# A minibinder on the helical face of an Hpt domain

The starting design is a 91-residue minibinder that lays two helices across an Hpt domain-containing protein from Halocynthiibacter. All structures and binding effects described here come from computation, and none has been measured.

Target sequence: MDPKHQAAHATLEAAIAKATHLPVLDALVVAQFVELLGEKRAVFLVSEFTSEIEALSTRLESVLHLNELTPMRGDLHQASGAAATFGLRRLRAIVLALEQDYHSQGTVCFVELAALLRGLMQISSLEFRAAASNSEN

Starting design: MKKKKKYKIIVIINGEEIEYDSKKKTLSEIDPSKLKNVIVKFYSPDKDLVEQFKGGLNLLNKVKEKLDAKEYLERLDGFLELYERRMEEKQ

Predicted complex (target, then binder):
């Protein structure tokens, strides 16, 4: 029997599972972003980012196989950078995972992943707004 | 006394290049009514930070149509200062 060292093989499923263990926010990055732009401007940009994630999630609903992600890579790359800018750490990790190459998607269903991404964006936006209000700066 | 920065932010306004420096208030002198074309280039050895910058800038530019030119410049100014600070923290 050829035992796979589950941790040694990268699949999309494994990458997503790993990403879900990350904190929702990078608190220091969020604080810096809010300090420099101000609470209202920072919250505005994160709310506009919600629209971008919604559009990506809708496109994911039509994906059946890994190779169908290729046309989305540019948009995924840009979304990953925006998430990093805002300190949306878990969301960035999931979006970045979708950008990479894997030998297998595992048991990932892209309709379910789209729902996960939408829910995570909602949670991220709520936590961001709460963190922005607590900056007091 | 002056050390060369490891990064450079160039703002190109209607074809004219200006090196961004938040301490010199680089964007505050720009007449918003004449703002037609803004290109921003970020030169840095930190490739990951450059790609993060590009992603954030792309979103800002997508929301530009919802903003007047003054509002856009204000957000761009804060965004550029953010990346100045991130580079300074990584030296």
């Amino acid at each position: 029997m050829d035992p796979k060292h589950q941790a040694a093989h990268a699949t999309l499923e494994a990458a997503i599972a790993k990403a879900t263990h990350l904190p929702v926010l990078d608190a220091l990055v969020v604080a810096q972003f809010v300090e420099l732009l101000g609470e209202k401007r920072a919250v505005f940009l994160v709310s506009e980012f919600t629209s971008e994630i919604e559009a990506l999630s809708t496109r994911l609903e039509s994906v059946l196989h890994l190779n169908e992600l290729t046309p989305m890579r540019g948009d995924l790359h840009q979304a990953s950078g925006a998430a990093a800018t805002f300190g949306l750490r878990r969301l960035r990790a999931i979006v970045l995972a979708l950008e990479q190459d894997y030998h297998s998607q595992g048991t990932v269903c892209f309709v379910e992943l789209a729902a996960l991404l939408r829910g995570l964006m909602q949670i991220s936006s709520l936590e961001f707004r709460a963190a922005a209000s607590n900056s007091e700066n | 006394m002056k050390k060369k920065k490891k990064y450079k932010i160039i703002v190109i306004i209607n074809g004219e290049e200006i090196e961004y420096d938040s301490k010199k208030k680089t964007l505050s002198e720009i007449d918003p009514s004449k703002l037609k074309n803004v290109i921003v280039k970020f030169y840095s050895p930190d490739k990951d930070l450059v790609e993060q910058f590009k992603g954030g800038l792309n979103l800002l530019n997508k929301v530009k149509e919802k903003l007047d030119a003054k509002e856009y410049l204000e957000r761009l100014d804060g965004f550029l200062e953010l990346y100045e600070r991130r580079m300074e923290e990584k030296q």

In the binder's first helix, L59 and V63 meet target F49 and F44, while D48, K62 and K66 form salt bridges with target R92, E52 and E48. In its second helix, L82 rests against target F33 and L36, E74 pairs with target R41, and R86 hydrogen-bonds to target Q32 and T85.

Every edit is to the binder, and each mutant is built from and compared with the incumbent, the best design so far.

## The two helices, from target F44 to T85

V63→H, in the first helix, is expected to hurt badly. The valine lies against target F44 and E48, whereas the histidine mutant cannot be placed reliably on the target. A larger, more polar ring may fit poorly where a compact hydrocarbon meets phenylalanine.

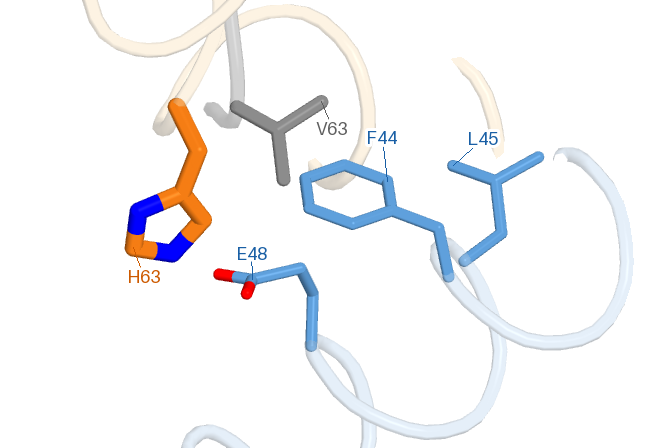
V63→H beside target F44, L45 and E48, with the old side chain in gray, the new one in orange and target residues in blue. These views use one predicted model apiece and draw its polar contacts as dashes; the description keeps to bonds found in a majority of the models.

With E51→K, G55→Q, L82→I and Y83→T together, computed binding goes down sharply. In the incumbent, E51 and Y83 hydrogen-bond to target H77 and T85, G55 skims target G81, and L82 sits against target Q32, F33 and L36. The mutant has no dependable bound arrangement, and this comparison alone cannot apportion the loss among its edits.

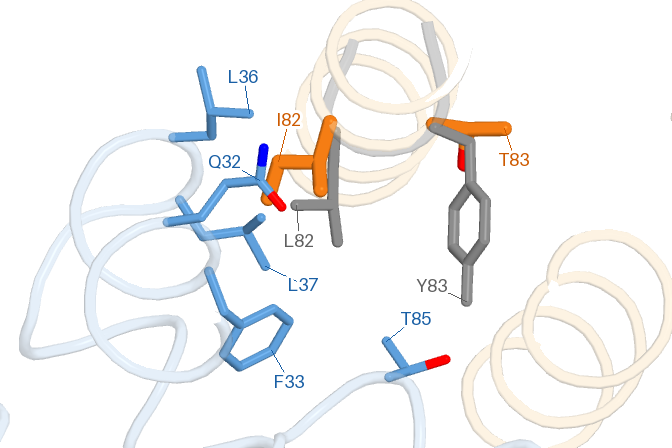
L82→I and Y83→T overlaid on the incumbent's pose, near target Q32, F33, L36 and T85.

R86→S, in the second helix, is predicted to be very harmful. The arginine hydrogen-bonds to target Q32 and the backbone of target T85, and also leans on that threonine. The mutant's placement is uncertain, but serine is probably too short to bridge these partners.

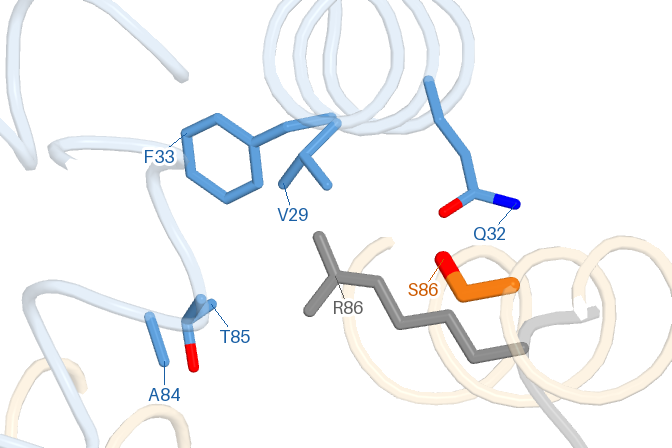
R86→S overlaid on the incumbent's pose, near target V29, Q32 and T85.

G55→Q on its own is computed to be strongly unfavorable. This first-helix glycine only grazes target Q78, G81 and A82, yet with glutamine no convincing complex emerges. The absence of a side chain likely lets the helices approach closely. This edit could account for the earlier combined loss, though that does not clear its companions.

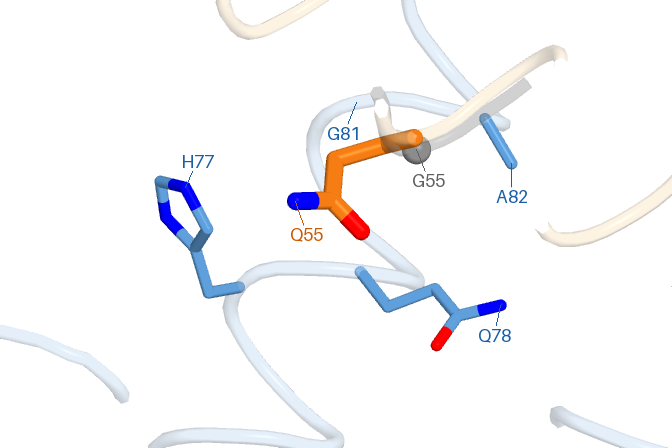
G55→Q facing target H77, Q78, G81 and A82.

The combination of Q52→E, L60→V, R85→Q and E89→M is expected to hurt greatly. Beforehand, binder Q52 meets target A84 and T85, L60 brushes target L45, R85 pairs with target E35, and E89 hydrogen-bonds to target Q32. Charge and shape change at once, and the mutant has no reliable placement, so the cause stays unresolved.

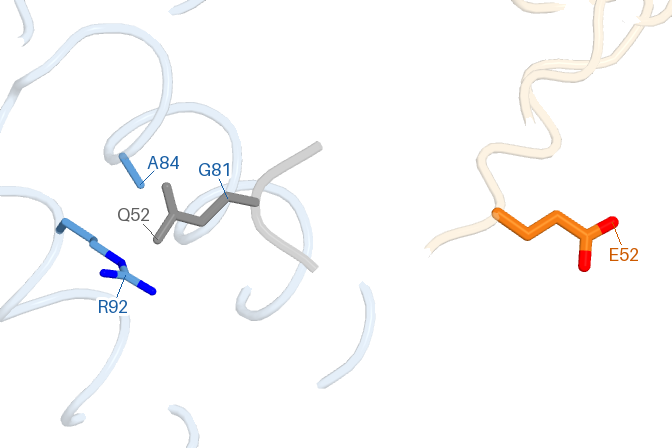
Q52→E overlaid on the incumbent's pose, near target G81, A84 and R92.

## Along target H77 to F86

E51→D, early in the first helix, is predicted to be helpful. The glutamate both touches and hydrogen-bonds to target H77, while the shorter aspartate keeps only the touch. Binder Q52 gains contact with target G81, and F53 with target T85, although Y83 loses its hydrogen bond to target T85 and R85 its contact with target Q32. A shorter acid may let this end of the helix settle closer. This mutant becomes the incumbent.

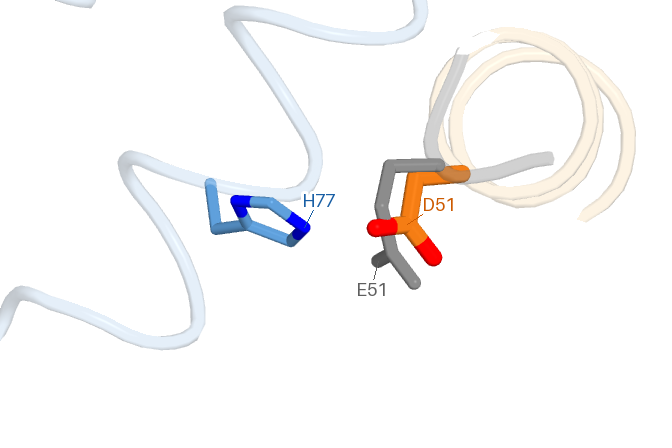
E51→D beside target H77.

Computed binding goes down steeply when F53→S, V63→K, E74→R and E89→S are added. The replaced residues meet target T85, F44, R41 and Q32, respectively, and the mutant finds no trustworthy position. Lysine beside an aromatic ring and arginine facing another arginine are plausible liabilities, but neither is tested alone.

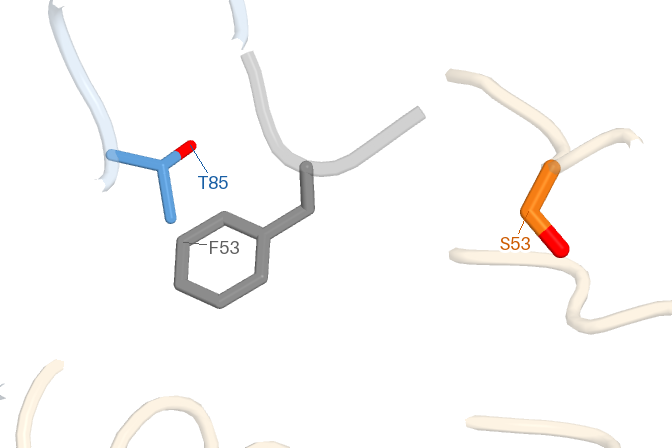
F53→S overlaid on the incumbent's pose, beside target T85.

G56→I, in the first helix, is computed to be unfavorable. The glycine hardly reaches target A82, whereas isoleucine presses against target T85 and F86. Binder F53 and F79 lose contact with target T85, even as Y83 regains its hydrogen bond there and R85 returns to target Q32. The added bulk seems to displace more useful packing, and G56 stays.

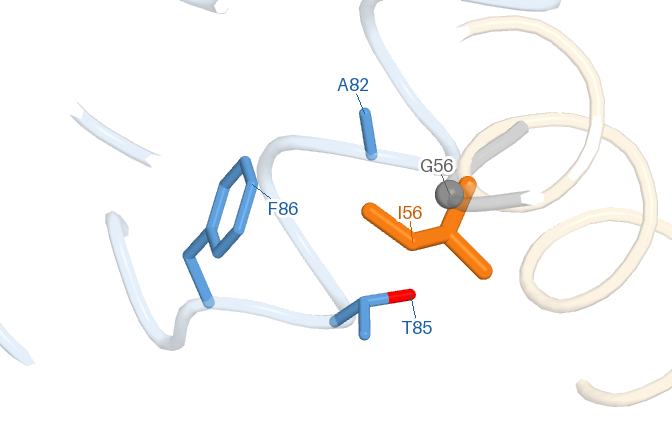
G56→I near target A82, T85 and F86.

## The second helix against target L36 and R41

L82→P is predicted to be severely harmful. The leucine nestles against target Q32, F33 and L36, and the proline mutant has no well-defined bound position. Proline offers less hydrophobic reach and lacks the backbone NH that helical hydrogen bonding needs, so both packing and helix shape may suffer.

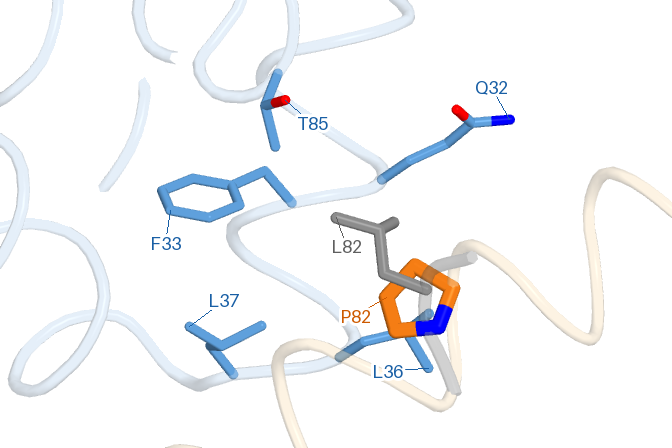
L82→P overlaid on the incumbent's pose, near target Q32, F33, L36 and L37.

E74→I is expected to help greatly. The glutamate forms a salt bridge with target R41, which isoleucine gives up while still lying against that side chain. Binder E71 takes over the pairing and R75 gains contact with target L45, while N58 loses its hydrogen bond to target Q78. Arginine has a hydrocarbon stem and a charged tip, so a nonpolar neighbor plus a separate acid may suit it better. I74 joins D51 in the incumbent.

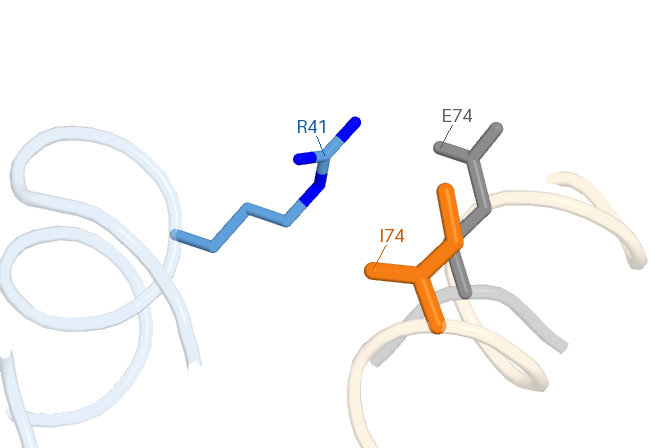
E74→I beside target R41.

With N58→S, R75→Q, F79→L and R85→K, computed binding goes up. Binder S58 restores a hydrogen bond to target Q78, and Q75 lies against target R41 and F44 without the old arginine's like charge. L79 makes only glancing contacts where phenylalanine met target F33, L45, T85 and F86, and K85 lacks the salt bridge to target E35.

Elsewhere, binder D51 gains a hydrogen bond to target H77, L59 reaches target E48, and the D48 bridge to target R92 is reestablished, while R86 leaves target V29. Relief of repulsion is a reasonable explanation, but no edit is isolated. All four are carried forward.

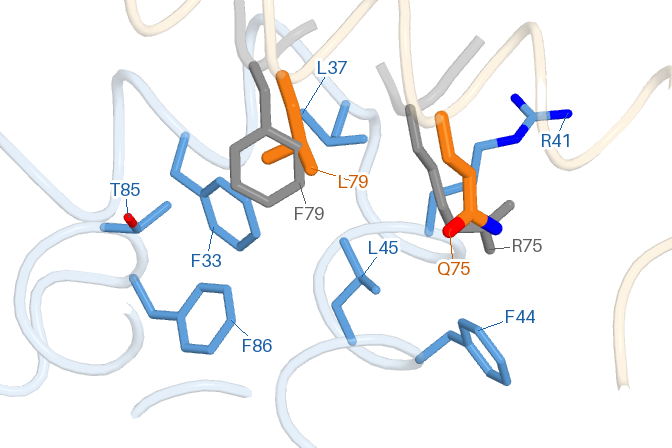
R75→Q and F79→L among target F33, R41, F44, L45, T85 and F86.

## The interface rim and its surroundings

Together, D48→Y, E71→M, Y83→F and E89→H are computed to be highly unfavorable. Binder Y48 replaces the salt bridge to target R92 with a hydrogen bond and packing, and M71 touches target R41 without pairing with its charge. F83 and H89 have no lasting contacts, where their predecessors hydrogen-bond to target T85 and Q32. Other contacts shift in both directions. The loss of polar partners may explain the drop, though the share of each is unknown.

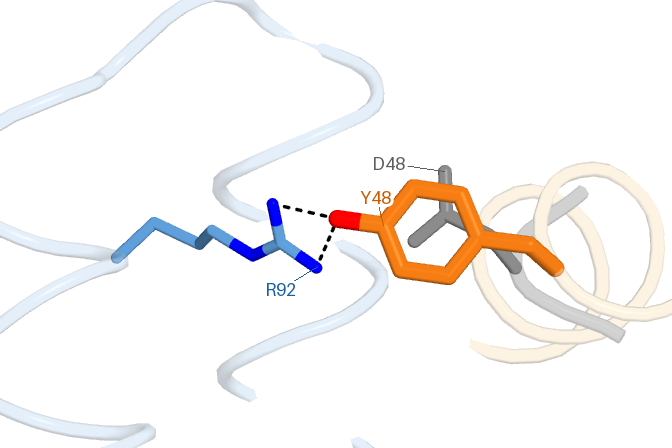
D48→Y beside target R92.

S28→D, in a binder loop, is predicted to be harmless but brings no gain. Neither residue keeps in touch with the target, so the added charge probably lies too far away to matter. Binder K85 picks up a contact with target L36, and the incumbent stands.

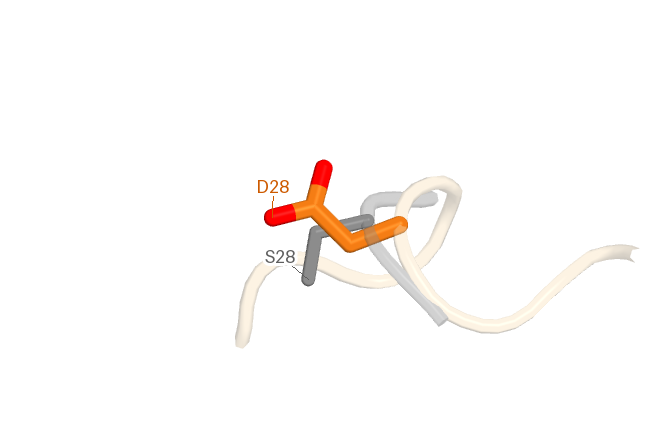
S28→D, with no target residue near enough to be drawn.

K62→Y, E81→K, R86→I and E89→K in combination are expected to hurt severely. In the incumbent, K62 pairs with target E52, E81 rests on target L36, and R86 and E89 hydrogen-bond to target Q32. The mutant cannot be positioned with confidence. This agrees with the earlier result for R86→S, but the other edits may contribute too.

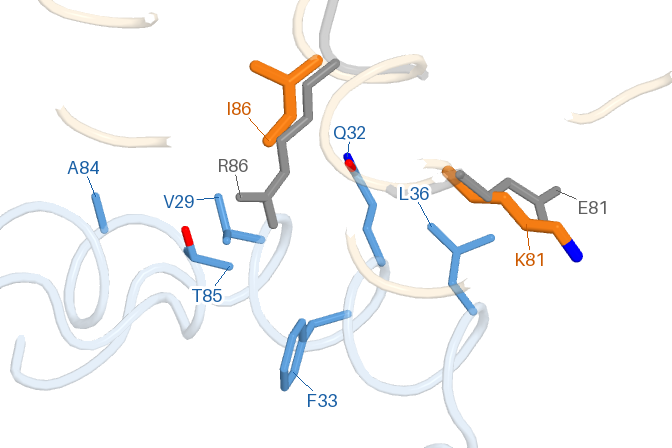
R86→I and E81→K near target Q32, F33, L36 and T85.

G78→L, in the second helix, leaves computed binding essentially unchanged. The glycine skirts target L36 and L37, and leucine makes fuller contact with the latter. Binder S58 gains packing against target Q78, while L59 loses it against target E48 and E71 against target R41. There appears to be room for a side chain here, without a net benefit, and G78 is kept.

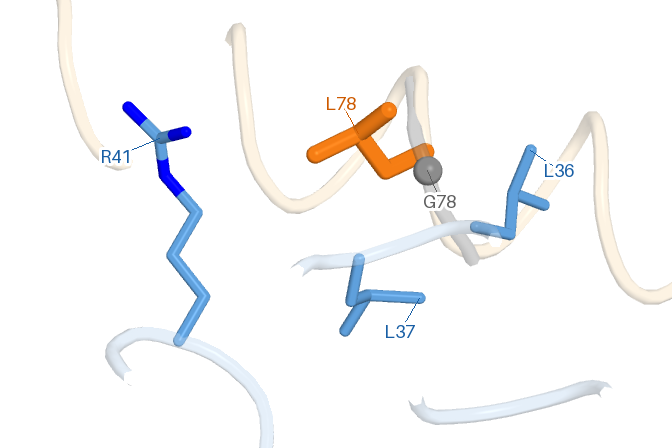
G78→L near target L36, L37 and R41.

E65→D, in the first helix, is computed to be neutral. Neither acid has a persistent target partner, which probably explains the tolerance. Binder S58 adds packing against target Q78 and R86 a hydrogen bond to the backbone of target V29, but the incumbent is retained.

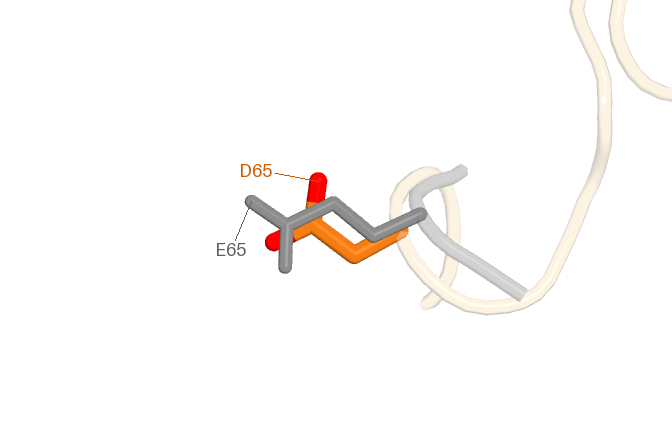
E65→D, with no target residue close enough to appear.

## The whole interface

The best design overall carries E51→D, N58→S, E74→I, R75→Q, F79→L and R85→K. It is predicted to bind far better than the starting design, with a confidently modelled interface.

Final design: MKKKKKYKIIVIINGEEIEYDSKKKTLSEIDPSKLKNVIVKFYSPDKDLVDQFKGGLSLLNKVKEKLDAKEYLIQLDGLLELYEKRMEEKQ

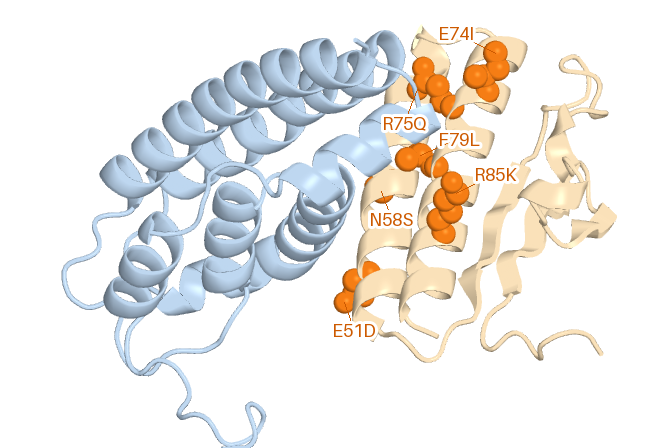
The final complex, with the target in pale blue, the binder in pale orange and side chains that differ from the start as orange spheres.

The predictions favor two intact helices with aliphatic side chains on the target's hydrophobic patches: binder L59 against target F49 and F86, V63 against target F44, and L82 against target F33 and L36. Around target R41, they favor a nonpolar residue at binder position 74, with E71 supplying the countercharge. Near target H77, they prefer aspartate to glutamate at position 51. Neutral Q75 and small, polar S58 are supported only as part of a group.

At the rim, the favored design keeps the long reach of binder R86 to target Q32 and T85. It also retains the salt bridges of binder D48, K62 and K66 and the hydrogen bonds of Y83 and E89, although their individual worth is untested.

The predictions argue against bulk at binder G55 and G56, histidine at 63, proline at 82, a short side chain at 86, and replacing several polar partners at once. Light contact alone says little about available space: binder position 78 accepts leucine, while positions 55 and 56, facing the target helix around A82, fare better as glycine.